# Antibody substitutions against a galactitol transporter subunit

The starting design is an antibody Fv set against PTS galactitol transporter subunit IIB from Chloroflexota, possibly a single domain of it. All structures and binding effects here come from calculation rather than experiment.

Target: MYKVKIIVVCGSGVAMAMHAAFKLREALEKEKLYVHIDGTGNNELASRIGSYDMVVSNAQVTVKTDKPVFSAIPLITGVGEKELLAQIVAKVKEIQEAKNGAK

Starting design: VH: EVQLVESGGGLVKPGGSLKLSCAASGFTFSRFEMSWVRQSPEKRLEWVATIAGTTGNAYYPDSVKGRFTISRDNAKNTLYLQMSSLRSDDTAIYYCTRELDFFPGDEYWGQGTILTVSS VL: DIVVTQSPKFMSTSAGDRVSITCKARQDLNDEMNWYQQKPGQSPKLLIYRASNRATGVPDRFTGSGSGTDFTLTISSVQSEDVADYFCQQDDWAPVTFGAGTKLELK

Numbering is sequential along each chain. Heavy Phe102 and Phe103, in CDR-H3, rest against target Met18 and its neighbours, while CDR-H2 meets helical target Glu29. The light chain's CDR-L3 runs along the target's N-terminus, with Asp91 and Asp92 forming salt bridges to target Lys3 and Lys5. Light Arg50 pairs with target Asp38.

Each mutant is built on, and compared with, the best design so far: the incumbent.

## Light N30S

Q: Light Asn30, in CDR-L1, only grazes target Gly50 and Ser51. What does serine do?

A: The mutant outperforms the start in silico and becomes the incumbent. Ser30 merely brushes target Lys5, but light Asp91 gains contact with target His36, so the benefit may be indirect.

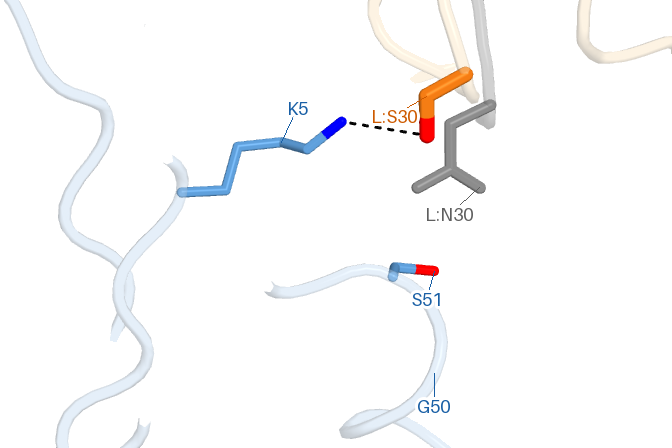
Light N30S near target Lys5, Gly50 and Ser51, with the old side chain gray, the new one orange and target residues blue. Only one of the repeated predictions is pictured each time, with dashes for its possible hydrogen bonds; the description keeps to bonds found in a majority of the models.

## Light S30Q, R50Y and D91S

Q: Light Ser30 brushes target Lys5, while light Arg50 and Asp91 form salt bridges with target Asp38 and Lys3. How do glutamine, tyrosine and serine fare, respectively?

A: Together they make a poorer predicted binder, with no reliable placement on the target. Removing those charge pairs is a plausible cause, but no substitution can be singled out.

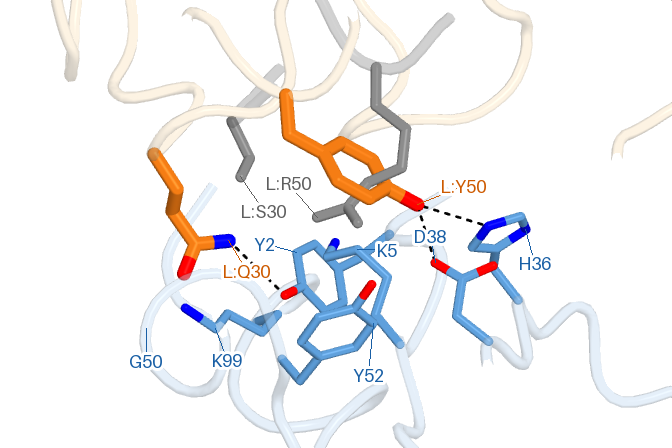
Light R50Y and S30Q near target Lys5, Asp38 and Tyr52.

## Light D92Y

Q: Light Asp92 pairs with target Lys5 and makes a backbone hydrogen bond with target Lys3. What happens with tyrosine?

A: The substitution is predicted to diminish binding. The complex is too uncertain to read contacts from; perhaps the ring fits poorly here.

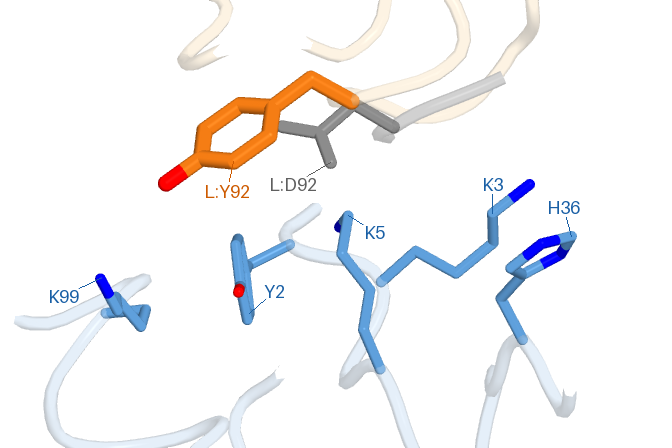
Light D92Y near target Tyr2, Lys3 and Lys5.

## Heavy G105E

Q: Heavy Gly105, in CDR-H3, has no lasting contact with the target. Does glutamate matter here?

A: It is predicted to boost binding and is kept. Glu105 makes no lasting contact either, and light Arg50 loses target Tyr52, so the contacts leave the gain unexplained.

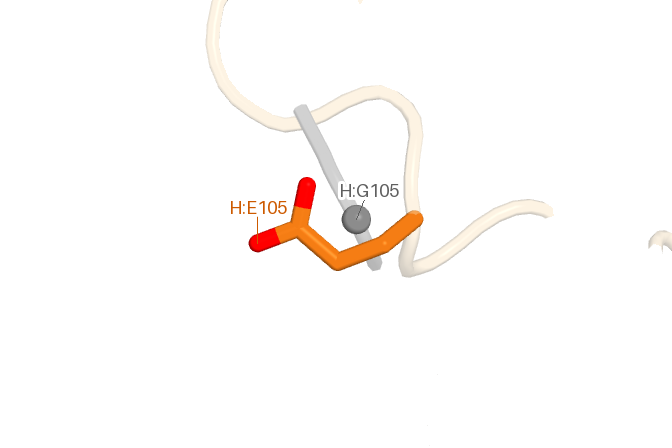
Heavy G105E, with no target residue close enough to draw.

## Light D92L

Q: Light Asp92 still holds target Lys5 by charge and Lys3 by its backbone. What about leucine?

A: This mutant is a far better predicted binder and takes over as incumbent. Leu92 keeps the backbone bond and nestles against target Tyr2 and Lys5, while light Asp31 and Glu32 form salt bridges with that lysine. Lysine has a greasy stem and a charged tip, and this arrangement appears to satisfy both.

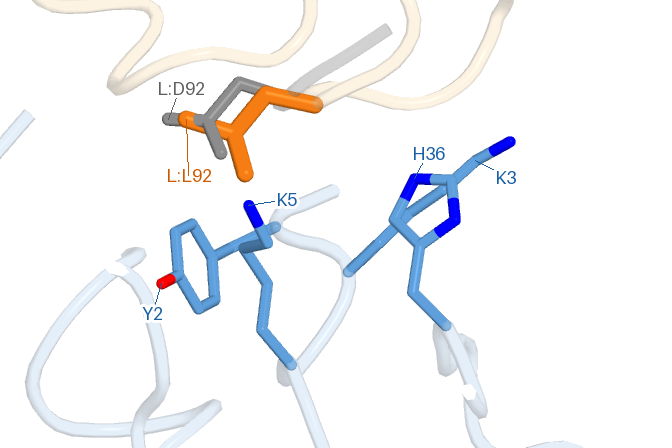
Light D92L beside target Tyr2, Lys3 and Lys5.

## Heavy T54V with light D91L and A94G

Q: Heavy Thr54 touches target Phe22, light Asp91 engages target Lys3 and His36, and light Ala94 meets target Met1 and Tyr34. What follows from valine, leucine and glycine, respectively?

A: The combination underperforms in silico. Val54 makes a backbone hydrogen bond to target Glu29, Gly94 leaves Tyr34, and Leu91 keeps only a backbone bond to His36. The missing Lys3 salt bridge is a suspect, though this mutant cannot isolate it.

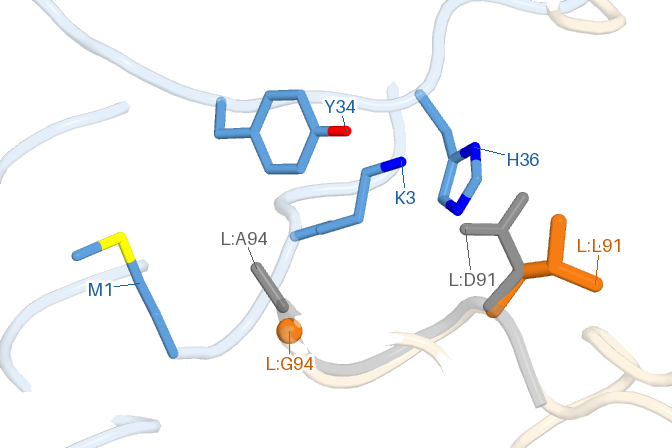
Light D91L and A94G near target Met1, Lys3, Tyr34 and His36.

## Light L92M

Q: Light Leu92 lies against target Tyr2 and Lys5. How does methionine compare?

A: Predicted binding diminishes. Met92 retains those contacts and also leans on target Lys3, while heavy Phe102 loses target Cys10. Leucine's branched, less flexible shape may simply fit better.

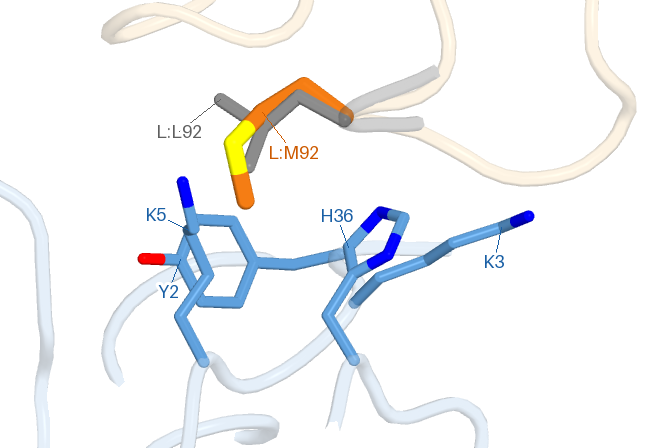
Light L92M beside target Tyr2, Lys3 and Lys5.

## Heavy A52L

Q: Heavy Ala52, in CDR-H2, touches target Glu29. What does the larger leucine do?

A: The mutant matches the incumbent in silico and is not kept. Leu52 also reaches target Tyr34, but heavy Thr54 loses target Phe22, so the changes may cancel.

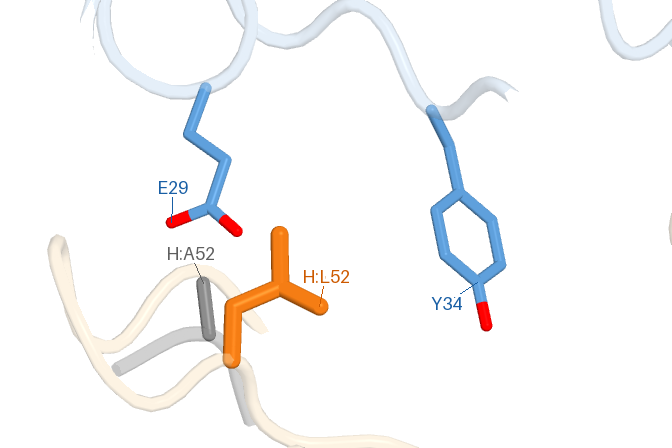
Heavy A52L beside target Glu29 and Tyr34.

## Heavy Y59E and F103L with light W93E

Q: Heavy Tyr59 rests on target Tyr34, heavy Phe103 on target Met18, and light Trp93 on target Met1, Tyr2 and Lys103. What if they become glutamate, leucine and glutamate?

A: The result is a far poorer predicted binder with no dependable pose. Losing broad aromatic surfaces across the interface probably hurts, although each one's share is unknown.

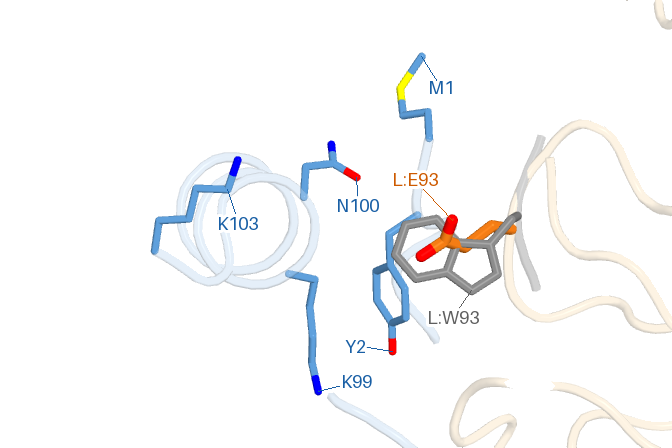
Light W93E near target Met1, Tyr2 and Lys103.

## Light A94G

Q: Light Ala94 touches target Tyr34 and bonds to the backbone of target Met1. What does glycine do alone?

A: Predicted binding holds level, and the incumbent stays. The backbone bond survives and the Tyr34 contact seems dispensable. This points to heavy T54V or light D91L in the earlier combination.

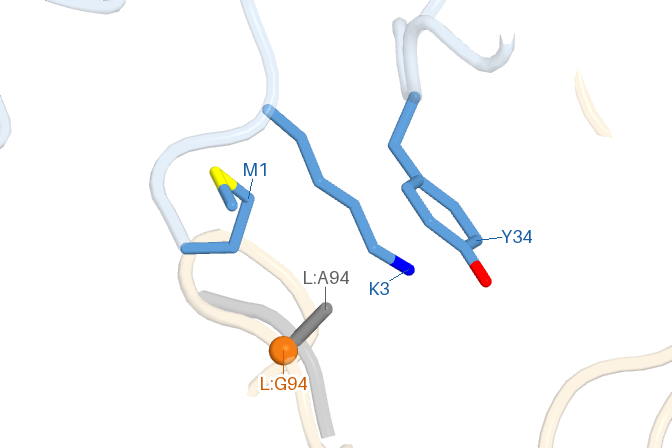
Light A94G near target Met1, Lys3 and Tyr34.

## Heavy G53R

Q: Heavy Gly53 just skims target Glu29. How does arginine fare?

A: It is neither a better nor a poorer predicted binder, so glycine stays. Arg53 settles against target Phe22 without forming a salt bridge, and that contact apparently adds little.

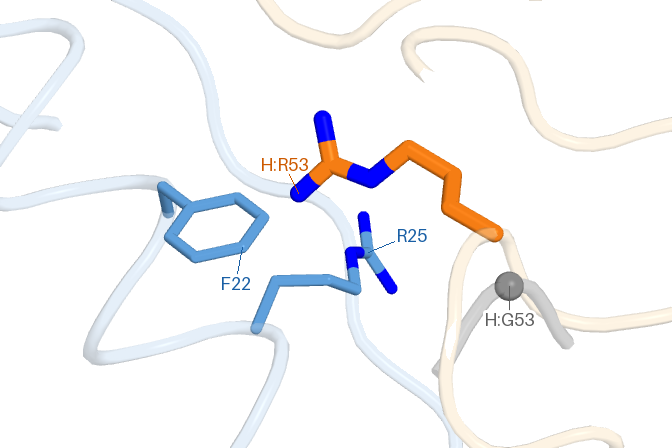
Heavy G53R near target Phe22 and Arg25.

## Heavy A52R with light S30N and V96T

Q: Heavy Ala52 touches target Glu29, light Ser30 grazes target Lys5 and Ser51, and light Val96 grazes target Lys3. What do arginine, the original asparagine and threonine bring, respectively?

A: The mutant outperforms the incumbent in silico, and all three are carried forward. Arg52 forms a salt bridge with Glu29 despite lying against like-charged target Arg25, and heavy Asn57 and Tyr59 add hydrogen bonds to Glu29. Asn30 bonds to the Ser51 backbone, while Thr96 has no steady contact. The network around Glu29 is a plausible explanation, but the credit cannot be divided.

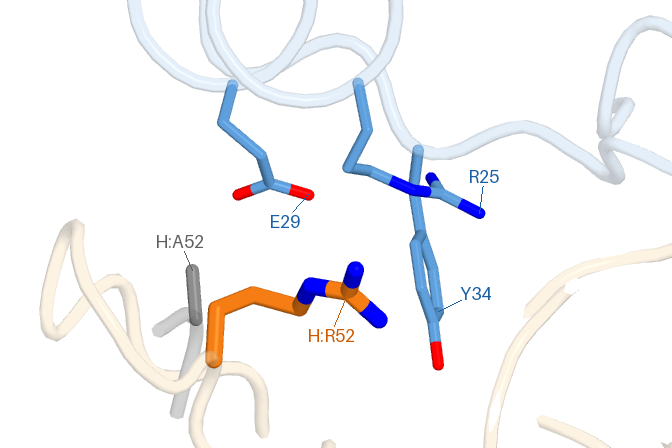
Heavy A52R near target Arg25, Glu29 and Tyr34.

## Light D91Y

Q: Light Asp91 pairs with target Lys3 and contacts target His36. What is the effect of tyrosine?

A: It is predicted to diminish binding sharply. Tyr91 still touches His36 and makes backbone hydrogen bonds with both residues, but the salt bridge is gone. Heavy Asn57 and Tyr59 also lose hydrogen bonds to target Glu29, suggesting that the ring disturbs the wider fit.

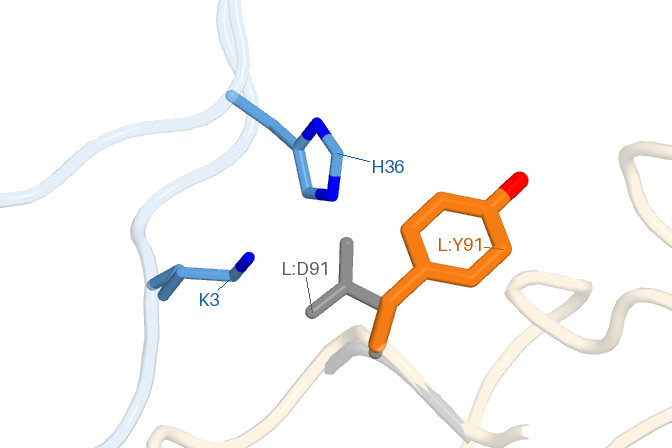
Light D91Y beside target Lys3 and His36.

## Heavy Y59H

Q: Heavy Tyr59 hydrogen-bonds to target Glu29. What changes with histidine?

A: Predicted binding is about the same, and tyrosine remains. His59 makes the bond too, so either polar ring seems adequate.

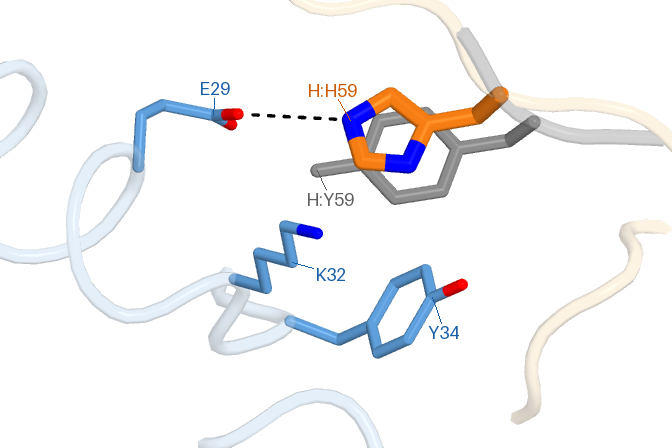
Heavy Y59H near target Glu29, Lys32 and Tyr34.

## Heavy N57P

Q: Heavy Asn57 hydrogen-bonds to both the side chain and backbone of target Glu29. How does proline do?

A: The mutant ties with the incumbent in silico and is set aside. Pro57 scarcely reaches Glu29, and heavy Tyr59 loses its bond as well. These hydrogen bonds apparently matter little, perhaps because water can replace them.

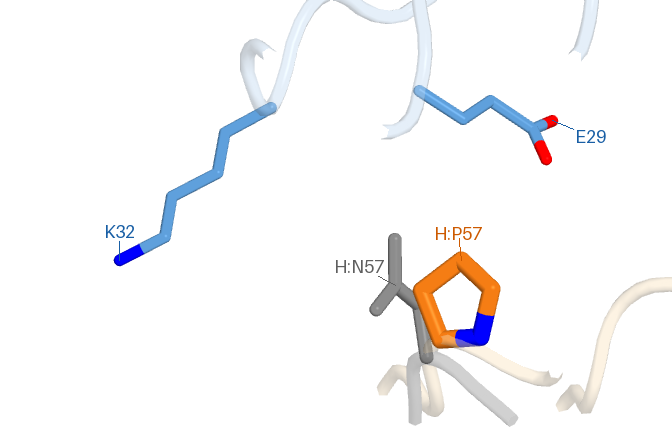
Heavy N57P near target Glu29 and Lys32.

## Heavy N57Y

Q: What if heavy Asn57, with its bonds to target Glu29, becomes tyrosine?

A: Predicted binding is again essentially unchanged, and asparagine stays. Tyr57 trades the hydrogen bonds for contact with target Glu29 and Lys30, further evidence of a tolerant position.

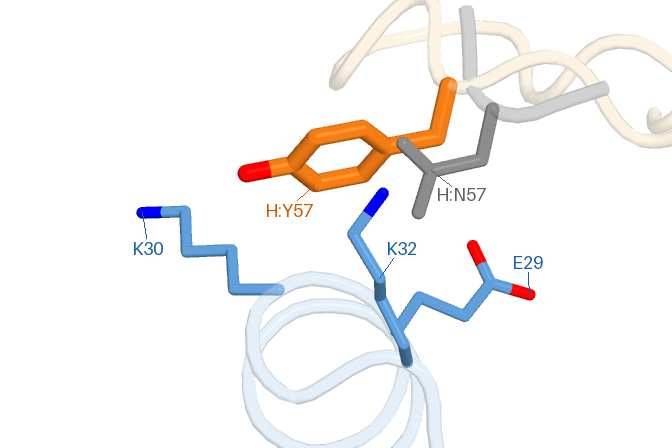
Heavy N57Y near target Glu29, Lys30 and Lys32.

## Light D91E

Q: Light Asp91 bridges to target Lys3 and lies against target His36. How does glutamate compare?

A: It underperforms in silico. Despite the same charge, Glu91 loses the salt bridge and keeps only the backbone bond to His36. The extra methylene probably puts the carboxylate out of position.

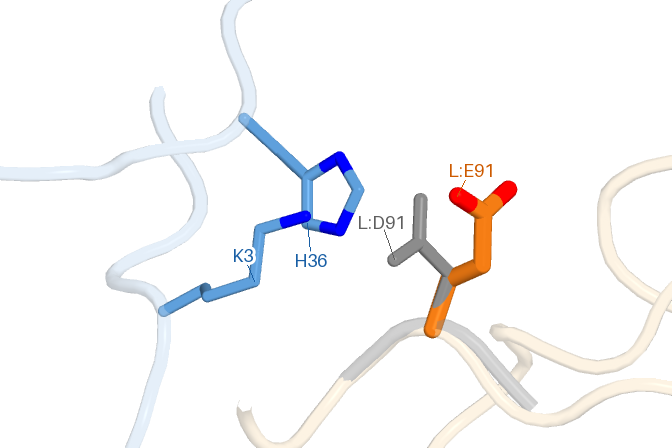
Light D91E beside target Lys3 and His36.

## Light R50K

Q: Light Arg50, in CDR-L2, pairs with target Asp38 and hydrogen-bonds to target Tyr52. What does lysine do?

A: The two are comparable predicted binders, so arginine is retained. Lys50 loses Tyr52 but preserves the salt bridge, suggesting that charge is the useful feature.

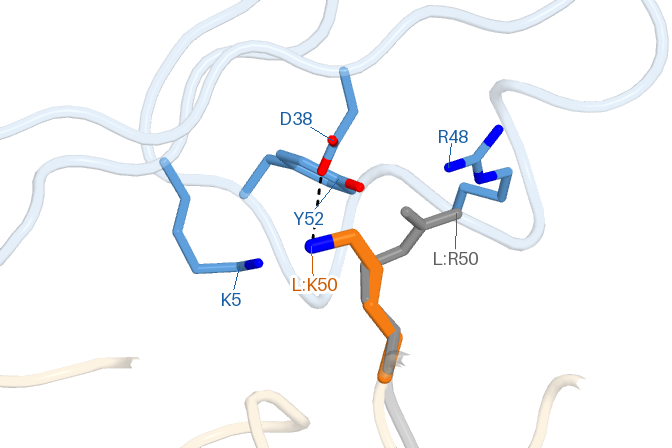
Light R50K near target Lys5, Asp38, Arg48 and Tyr52.

## The best design

The best design carries heavy A52R and G105E with light D92L and V96T; light position 30 is back to asparagine. It is a far better predicted binder than the start, and its interface is modelled with confidence.

Final design: VH: EVQLVESGGGLVKPGGSLKLSCAASGFTFSRFEMSWVRQSPEKRLEWVATIRGTTGNAYYPDSVKGRFTISRDNAKNTLYLQMSSLRSDDTAIYYCTRELDFFPEDEYWGQGTILTVSS VL: DIVVTQSPKFMSTSAGDRVSITCKARQDLNDEMNWYQQKPGQSPKLLIYRASNRATGVPDRFTGSGSGTDFTLTISSVQSEDVADYFCQQDLWAPTTFGAGTKLELK

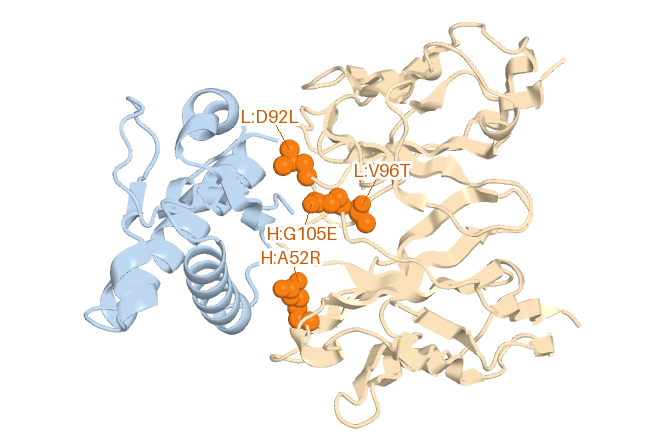
The whole final complex, with the target pale blue, the binder pale orange and side chains that differ from the start as orange spheres.

## What this target wants

The predictions most clearly favor a precise fit along the target's N-terminus. Light 91 does best as aspartate, paired with target Lys3. Light 92 does best as leucine against target Tyr2 and Lys5, with acidic light 31 and 32 meeting that lysine's charge.

They also support a positive charge at light 50 for target Asp38. Heavy Arg52 opposite target Glu29 belongs to a favorable combination, and heavy Glu105 helps for unclear reasons. Heavy Phe102 anchors the modelled interface around target Ala17, Met18 and Ala21, though it is never varied. Heavy 53, 57 and 59 and light 94 tolerate the single substitutions tried.

The predictions argue against tyrosine or glutamate at light 91, tyrosine or methionine at light 92, and removing the aromatic rings of heavy Tyr59, heavy Phe103 and light Trp93 together.